The surface this nanobody covers is mostly helical, a patch of a bacterial HEPN domain-containing protein. Small alanines and a glycine lie among larger hydrophobic side chains and a tyrosine, with charged arginine, glutamate and lysine residues alongside. All the structures and binding effects described here come from computation, and none has been measured.

Target sequence: MLLEEGDYESSVSRTYYAMFYAAEAVLLIKNLSFSSHRGVISAFGEHFIKTDIFPRDLGKEFNRAFEKRQLGDYEYTCVISKEEAREILEKGKDFVVKITEYLKDAKYM

Starting nanobody, a VHH of 112 residues: EVQLVESGGGLVQAGGSLRLSCVASGITTPLEFMAWYRQPPGNERDWVATIFFVRRRAADSVKGRFTVSRDNAKNTLYLQMNSLEPEDTATYYCWDFFFDIWGQGTLVTVSS

Folding the sequences together gives this model.
Amino acid sequence: MLLEEGDYESSVSRTYYAMFYAAEAVLLIKNLSFSSHRGVISAFGEHFIKTDIFPRDLGKEFNRAFEKRQLGDYEYTCVISKEEAREILEKGKDFVVKITEYLKDAKYM
Amino acid sequence: EVQLVESGGGLVQAGGSLRLSCVASGITTPLEFMAWYRQPPGNERDWVATIFFVRRRAADSVKGRFTVSRDNAKNTLYLQMNSLEPEDTATYYCWDFFFDIWGQGTLVTVSS
């Protein structure tokens, strides 16, 4: 039972890092890079959410994934439900897809 | 149905090199976000390297020795492993973010 709980935390962690790497890619268009996770999240919000380039839900889900990954890292007995892990994964896919489409449309590859 | 199949593993002497392949089938568009993981015997699966578009990252433990790359014409992800050490012994898995699927793995054994 505890081993299955670790699987959900692992899924959330992988999802967060995928979102993080995608956010870094789009921030490089503006010649921005950061040494901290919070710096990346804050800059993504400032440059791509507050400017309405991406829907506000993307910023919300990026913060959510970061916070849930933090909880898993510090509380190994903390349970992330199957339903929450699934939702984070689905929102993470949407996040990465929207960034991918933006990069392709703007030819910033 | 999308499937990932790893190959290229085997027994190699310390200091040697191997190139792992991960062939994706059942796709009509390139898989833009993929990674390599490895599971040492009796241990958890660890991240090794990630590719997102042209951007690549590798874990500090393999940085400078391992290189991830992709050939879109062959729908194949590669992991070039150089200067192999016994600590690199593991089953290596490729993973796709979008479909959240894993290959079956390919065993790499590095002898001293």

Residues are numbered sequentially along each chain, not by an antibody scheme. Each mutant carries one swap in the nanobody and is compared with the reference, meaning the best design so far. At first that is the starting sequence.

The first swap is R57→T, in CDR2. The arginine lies against the target's Y21 and forms a salt bridge with its E24. Predicted binding is sharply reduced. Threonine only grazes Y21 and makes no salt bridge, so it is probably too short to cover this part of the surface.

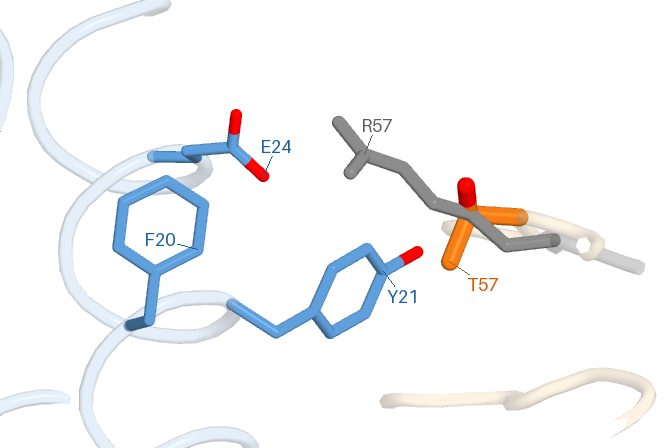
R57→T near target F20, Y21 and E24, with the old side chain in gray, the new one in orange and target residues in blue. Throughout, dashed lines are the polar contacts of just the one model drawn; some don't hold up in repeat predictions, and the text doesn't count them.

In CDR3, D100 pairs with the target's R14 and touches its L89. The swap D100→W has a strongly negative predicted effect. Tryptophan reaches target T15, A18, L89 and K93, but the salt bridge is gone and the nanobody shifts. Its F98 picks up target T100, while W95 loses target R14 and F97 loses target T15 and G92. The new contacts apparently cannot make up for the lost charge pair and the disturbed neighbors.

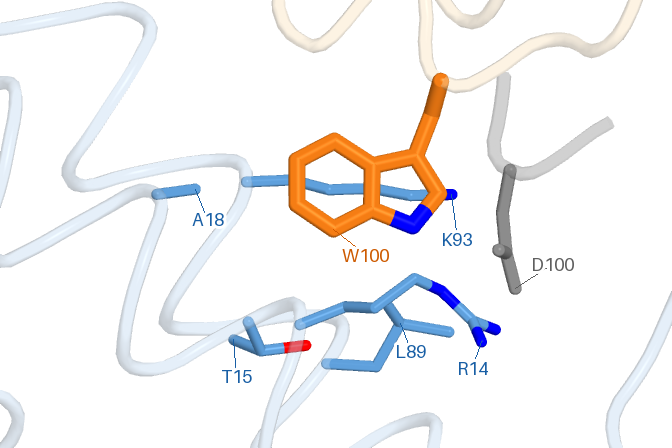
D100→W with target R14, T15, A18, L89 and K93.

F33→R replaces a CDR1 ring that rests on the target's A18 and Y21. This is expected to reduce affinity greatly. The mutant cannot be placed reliably on the target, so there are no new contacts to read. A plausible cause is the cost of burying a long, charged side chain against a largely nonpolar spot.

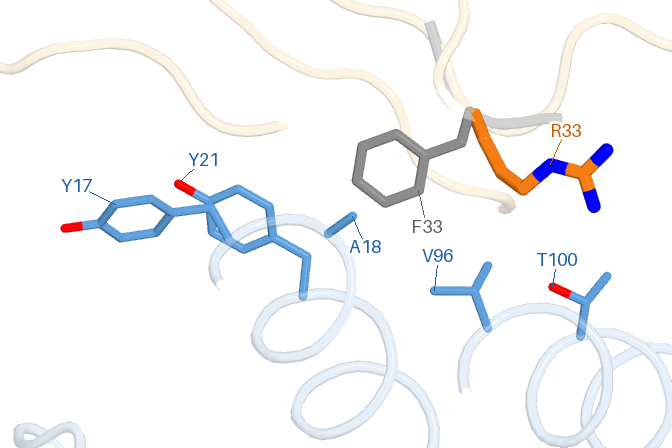
F33→R with target Y17, A18, Y21, V96 and T100.

R57→H returns to the arginine that spans target Y21 and E24. Predicted binding is essentially unchanged, and the starting design remains the reference. Histidine keeps the contact with Y21 but has no salt bridge. Set beside the threonine mutant, this suggests that covering the tyrosine matters more than pairing with the glutamate.

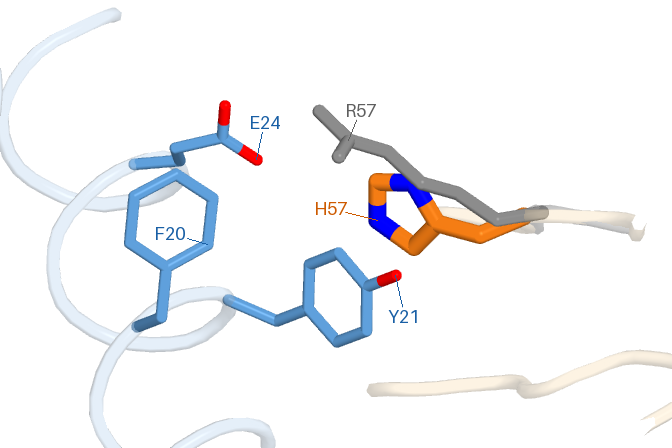
R57→H with target F20, Y21 and E24.

F98, in CDR3, touches the target's V97 and hydrogen-bonds through its backbone to the target's K93. With F98→R, the predicted effect is negative. The backbone bond survives and the V97 contact does not. A positive charge may be a poor fit between a valine and a lysine.

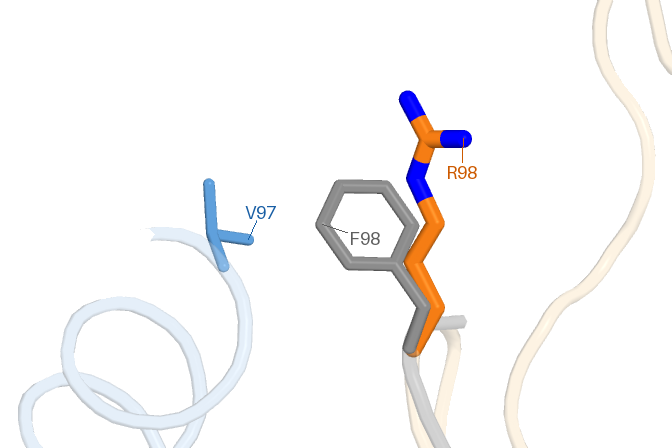
F98→R beside target V97.

F33→L puts an aliphatic side chain in place of the ring on target A18 and Y21. Predicted binding is improved, and this mutant becomes the reference. Leucine keeps A18 and gives up Y21, while the nanobody's R55 gains a salt bridge with target E24. A smaller residue that is still hydrophobic may let the nearby loops settle better, though the contacts do not establish this.

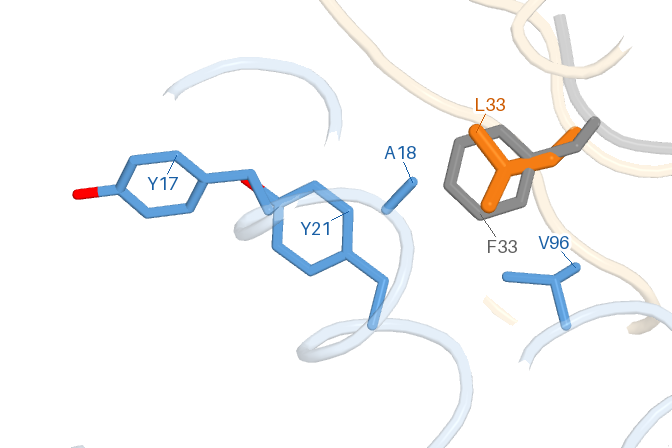
F33→L with target Y17, A18, Y21 and V96.

In this reference, F52 of CDR2 sits among the target's A22, A25, I99 and L103. Adding a hydroxyl with F52→Y is expected to enhance affinity, and the swap is carried forward alongside L33. Tyrosine retains A22, A25 and L103, drops I99, and hydrogen-bonds to target T100, including its backbone. The likely benefit is that the ring still fills a hydrophobic site while its polar tip finds a partner.

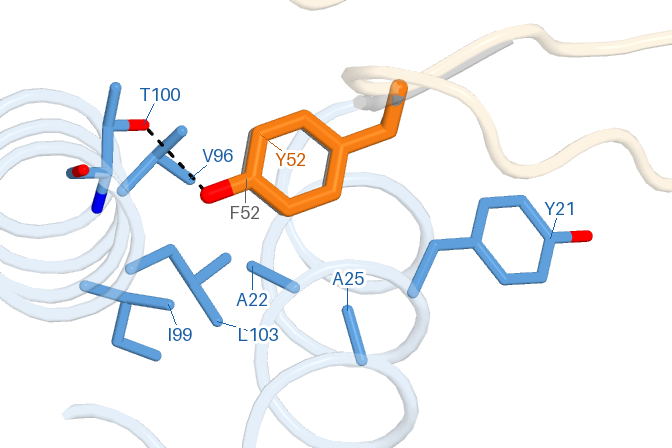
F52→Y with target Y21, A22, A25, V96, I99, T100 and L103.

F98→Q changes a ring that now leans on both K93 and V97 of the target, in addition to the backbone bond to K93. Predicted binding is reduced. Glutamine keeps only the backbone bond. Since it is neutral, arginine's charge is unlikely to be the whole problem at this position, and polar side chains in general may suit it poorly.

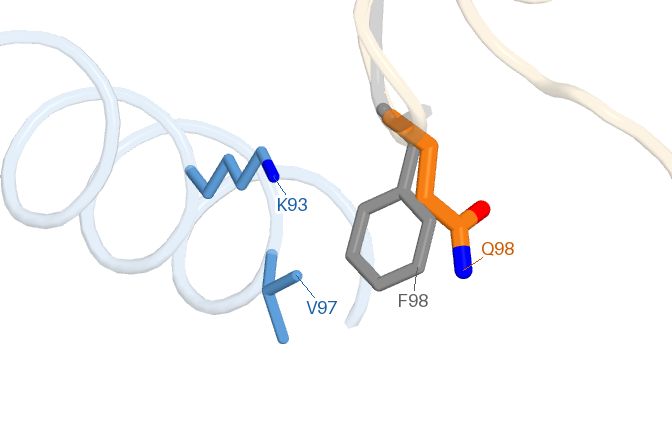
F98→Q with target K93 and V97.

E32, in CDR1, forms a salt bridge with the target's K104. For E32→I, the predicted effect is large and negative. Isoleucine merely brushes target V96 and T100. It seems to give up a useful charge pair without finding enough hydrophobic surface in return.

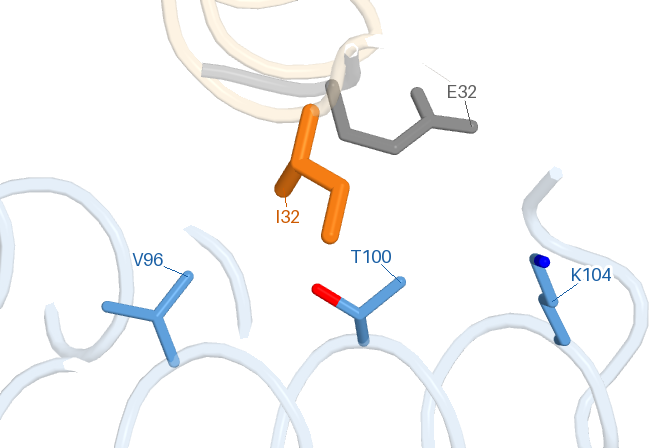
E32→I with target V96, T100 and K104.

D100→G removes the side chain that pairs with target R14 and touches target L89. The swap is expected to reduce affinity severely. Glycine makes no lasting contact with the target, and it may also loosen the loop. Because it adds no bulk, this result points to the missing aspartate as a cost in itself, apart from any crowding by tryptophan.

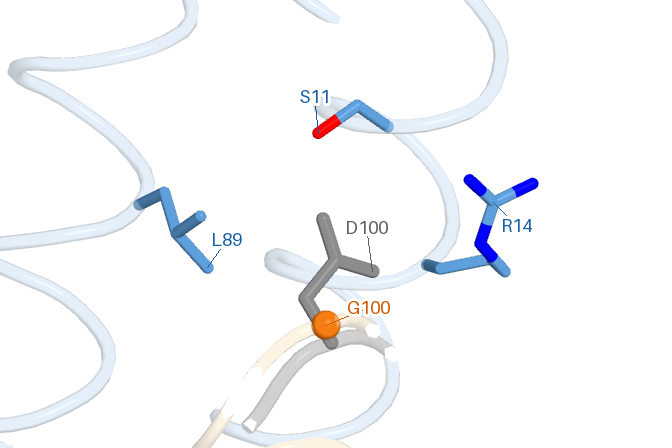
D100→G with target S11, R14 and L89.

P30→S alters a CDR1 proline that has no consistent contact with the target. The predicted effect is about neutral, so the reference keeps proline. Serine makes only a glancing contact with target K104, which fits a position at the edge of the interface.

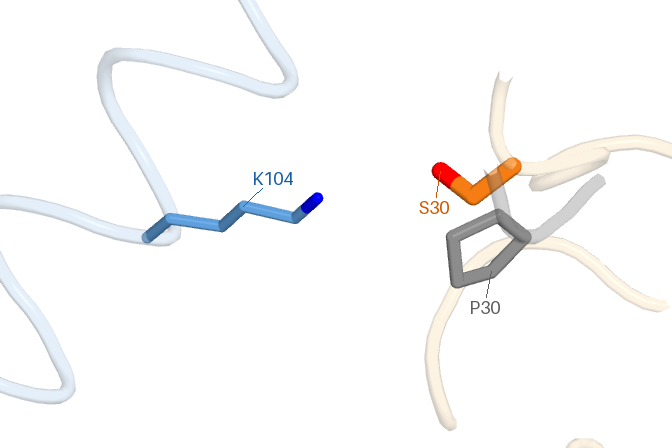
P30→S near target K104.

F97, in CDR3, reaches across two helical stretches of the target, touching T15 and A18 on one and L89, G92, K93 and V96 on the other. With F97→L, predicted binding is greatly reduced. Leucine holds on to A18, K93 and V96 only. Elsewhere, the nanobody's E32 gains target T100, F53 loses it, and F98 no longer rests against target K93. Small target residues such as glycine and alanine probably leave a hollow that a broad ring fills better than leucine can.

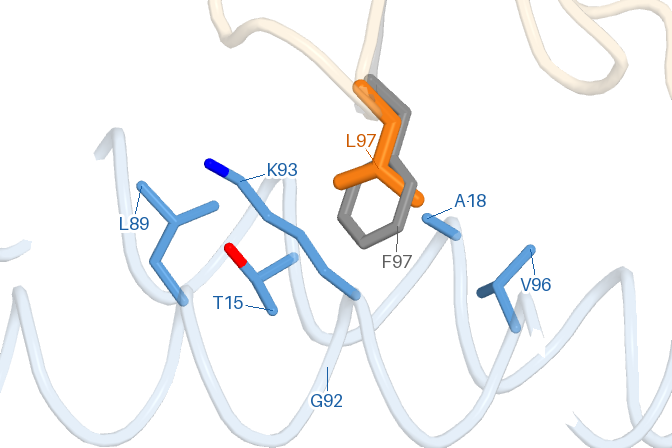
F97→L with target T15, A18, L89, G92, K93 and V96.

Next door, F98→I again replaces the ring lying against target K93 and V97. Predicted binding is about the same, and phenylalanine stays. Isoleucine keeps the backbone bond to K93 without the ring's other contacts, and the nanobody's E32 gains packing against target K104. Arginine and glutamine also lost V97, so that loss alone cannot explain their results. Hydrophobic character may be what counts here, although the contacts do not show why.

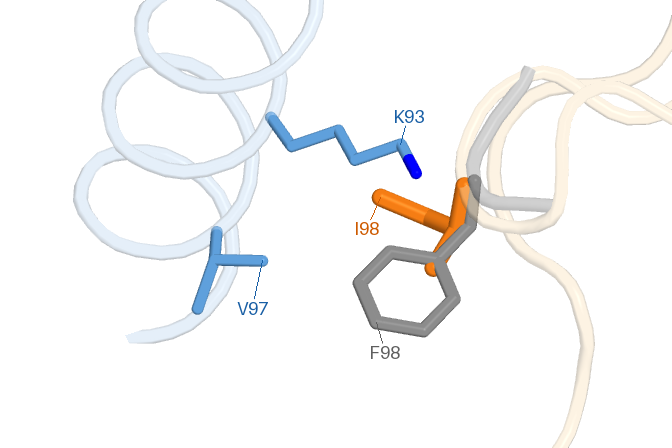
F98→I with target K93 and V97.

F53→L changes a CDR2 ring that touches the target's T100, L103 and K104. The predicted effect is positive, and the new reference combines L33, Y52 and L53. Leucine contacts target L103 and M109. The rest of the loop gains too: V54 meets M109, and R56 and R57 form backbone hydrogen bonds with target Y21. The smaller side chain appears to let CDR2 lie closer to the surface.

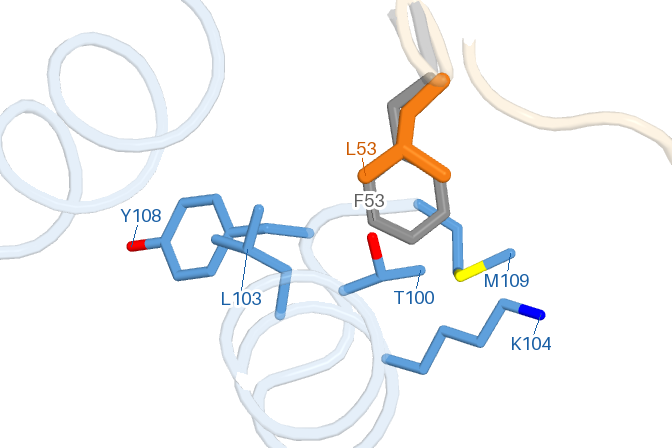
F53→L with target T100, L103, K104, Y108 and M109.

Y52 now contacts target Y21, A22, A25 and L103 and hydrogen-bonds to target T100. Y52→M is expected to reduce affinity. Methionine touches just Y21 and A22, and the hydrogen bond disappears. A flexible hydrophobic chain seems unable to replace a rigid ring with a polar tip.

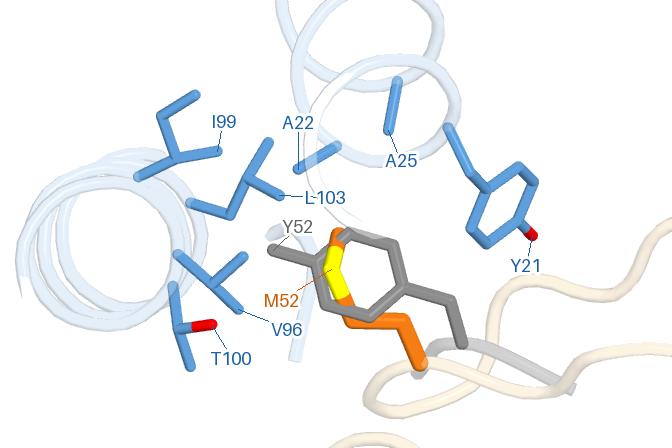
Y52→M with target Y21, A22, A25, V96, I99, T100 and L103.

D100→W comes up again on the current reference, where the aspartate still pairs with target R14 and touches target L89. Predicted binding is drastically reduced. This time no trustworthy bound arrangement emerges. The swaps gained in CDR1 and CDR2 evidently do not offset the change, which probably reflects the lost salt bridge together with the added bulk.

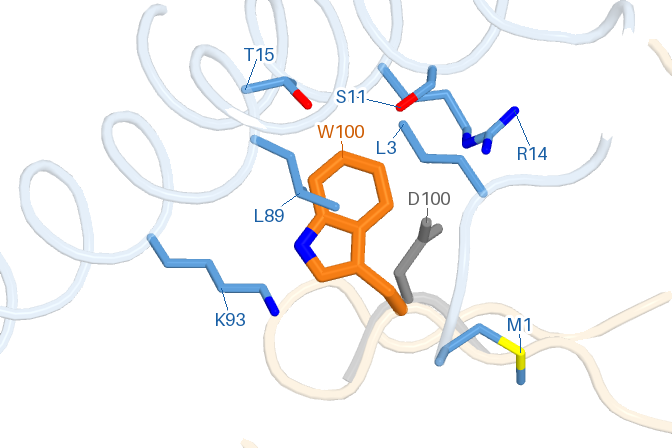
D100→W laid onto the reference's pose, with target M1, L3, S11, R14, T15, L89 and K93.

F97→I puts a side chain that branches close to the backbone where the ring contacts target T15, A18, G92, K93 and V96. The predicted effect is strongly negative. Isoleucine only skims A18, L89 and K93. The nanobody's L33 gains target V96, but R56 and R57 lose their backbone bonds to target Y21. As with leucine, the hollow is probably underfilled, and the consequences seem to reach as far as CDR2.

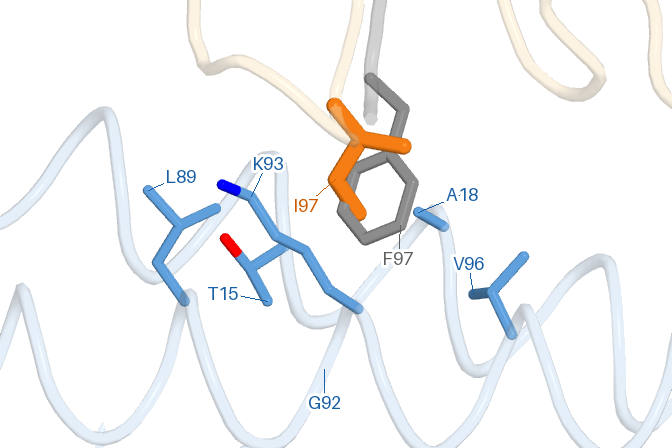
F97→I with target T15, A18, L89, G92, K93 and V96.

The best design overall is F33→L/F52→Y/F53→L. Its predicted binding is greatly improved over the start, and its interface is modelled with confidence.

Final sequence: EVQLVESGGGLVQAGGSLRLSCVASGITTPLELMAWYRQPPGNERDWVATIYLVRRRAADSVKGRFTVSRDNAKNTLYLQMNSLEPEDTATYYCWDFFFDIWGQGTLVTVSS

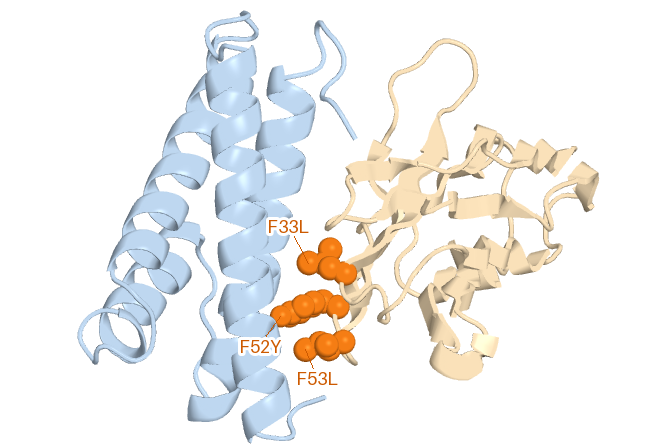
The whole final complex, with the target in pale blue, the nanobody in pale orange and the side chains that differ from the start as orange spheres.

For this target, the predictions favor a hydrophobic center flanked by charge pairs. Keep phenylalanine at nanobody position 97, over target A18 and G92, and tyrosine at 52, where it covers target A22 and A25 and hydrogen-bonds to target T100. Keep the acids D100 and E32 opposite the target's R14 and K104. Framework residues Y37 and W102, with W95 of CDR3, also surround target R14, though none of them was varied.

Size has to be judged site by site. Leucine is favored over phenylalanine at nanobody positions 33 and 53, while the same swap at 97 is very costly. Position 57 appears to need a side chain that covers target Y21, as arginine and histidine do. Position 98 does best with a hydrophobic residue, either phenylalanine or isoleucine, and position 30 accepts proline or serine. The predictions argue against losing either acid, putting arginine at 33 or a polar residue at 98, shortening 57 to threonine, and trading the rings at 52 and 97 for nonaromatic side chains.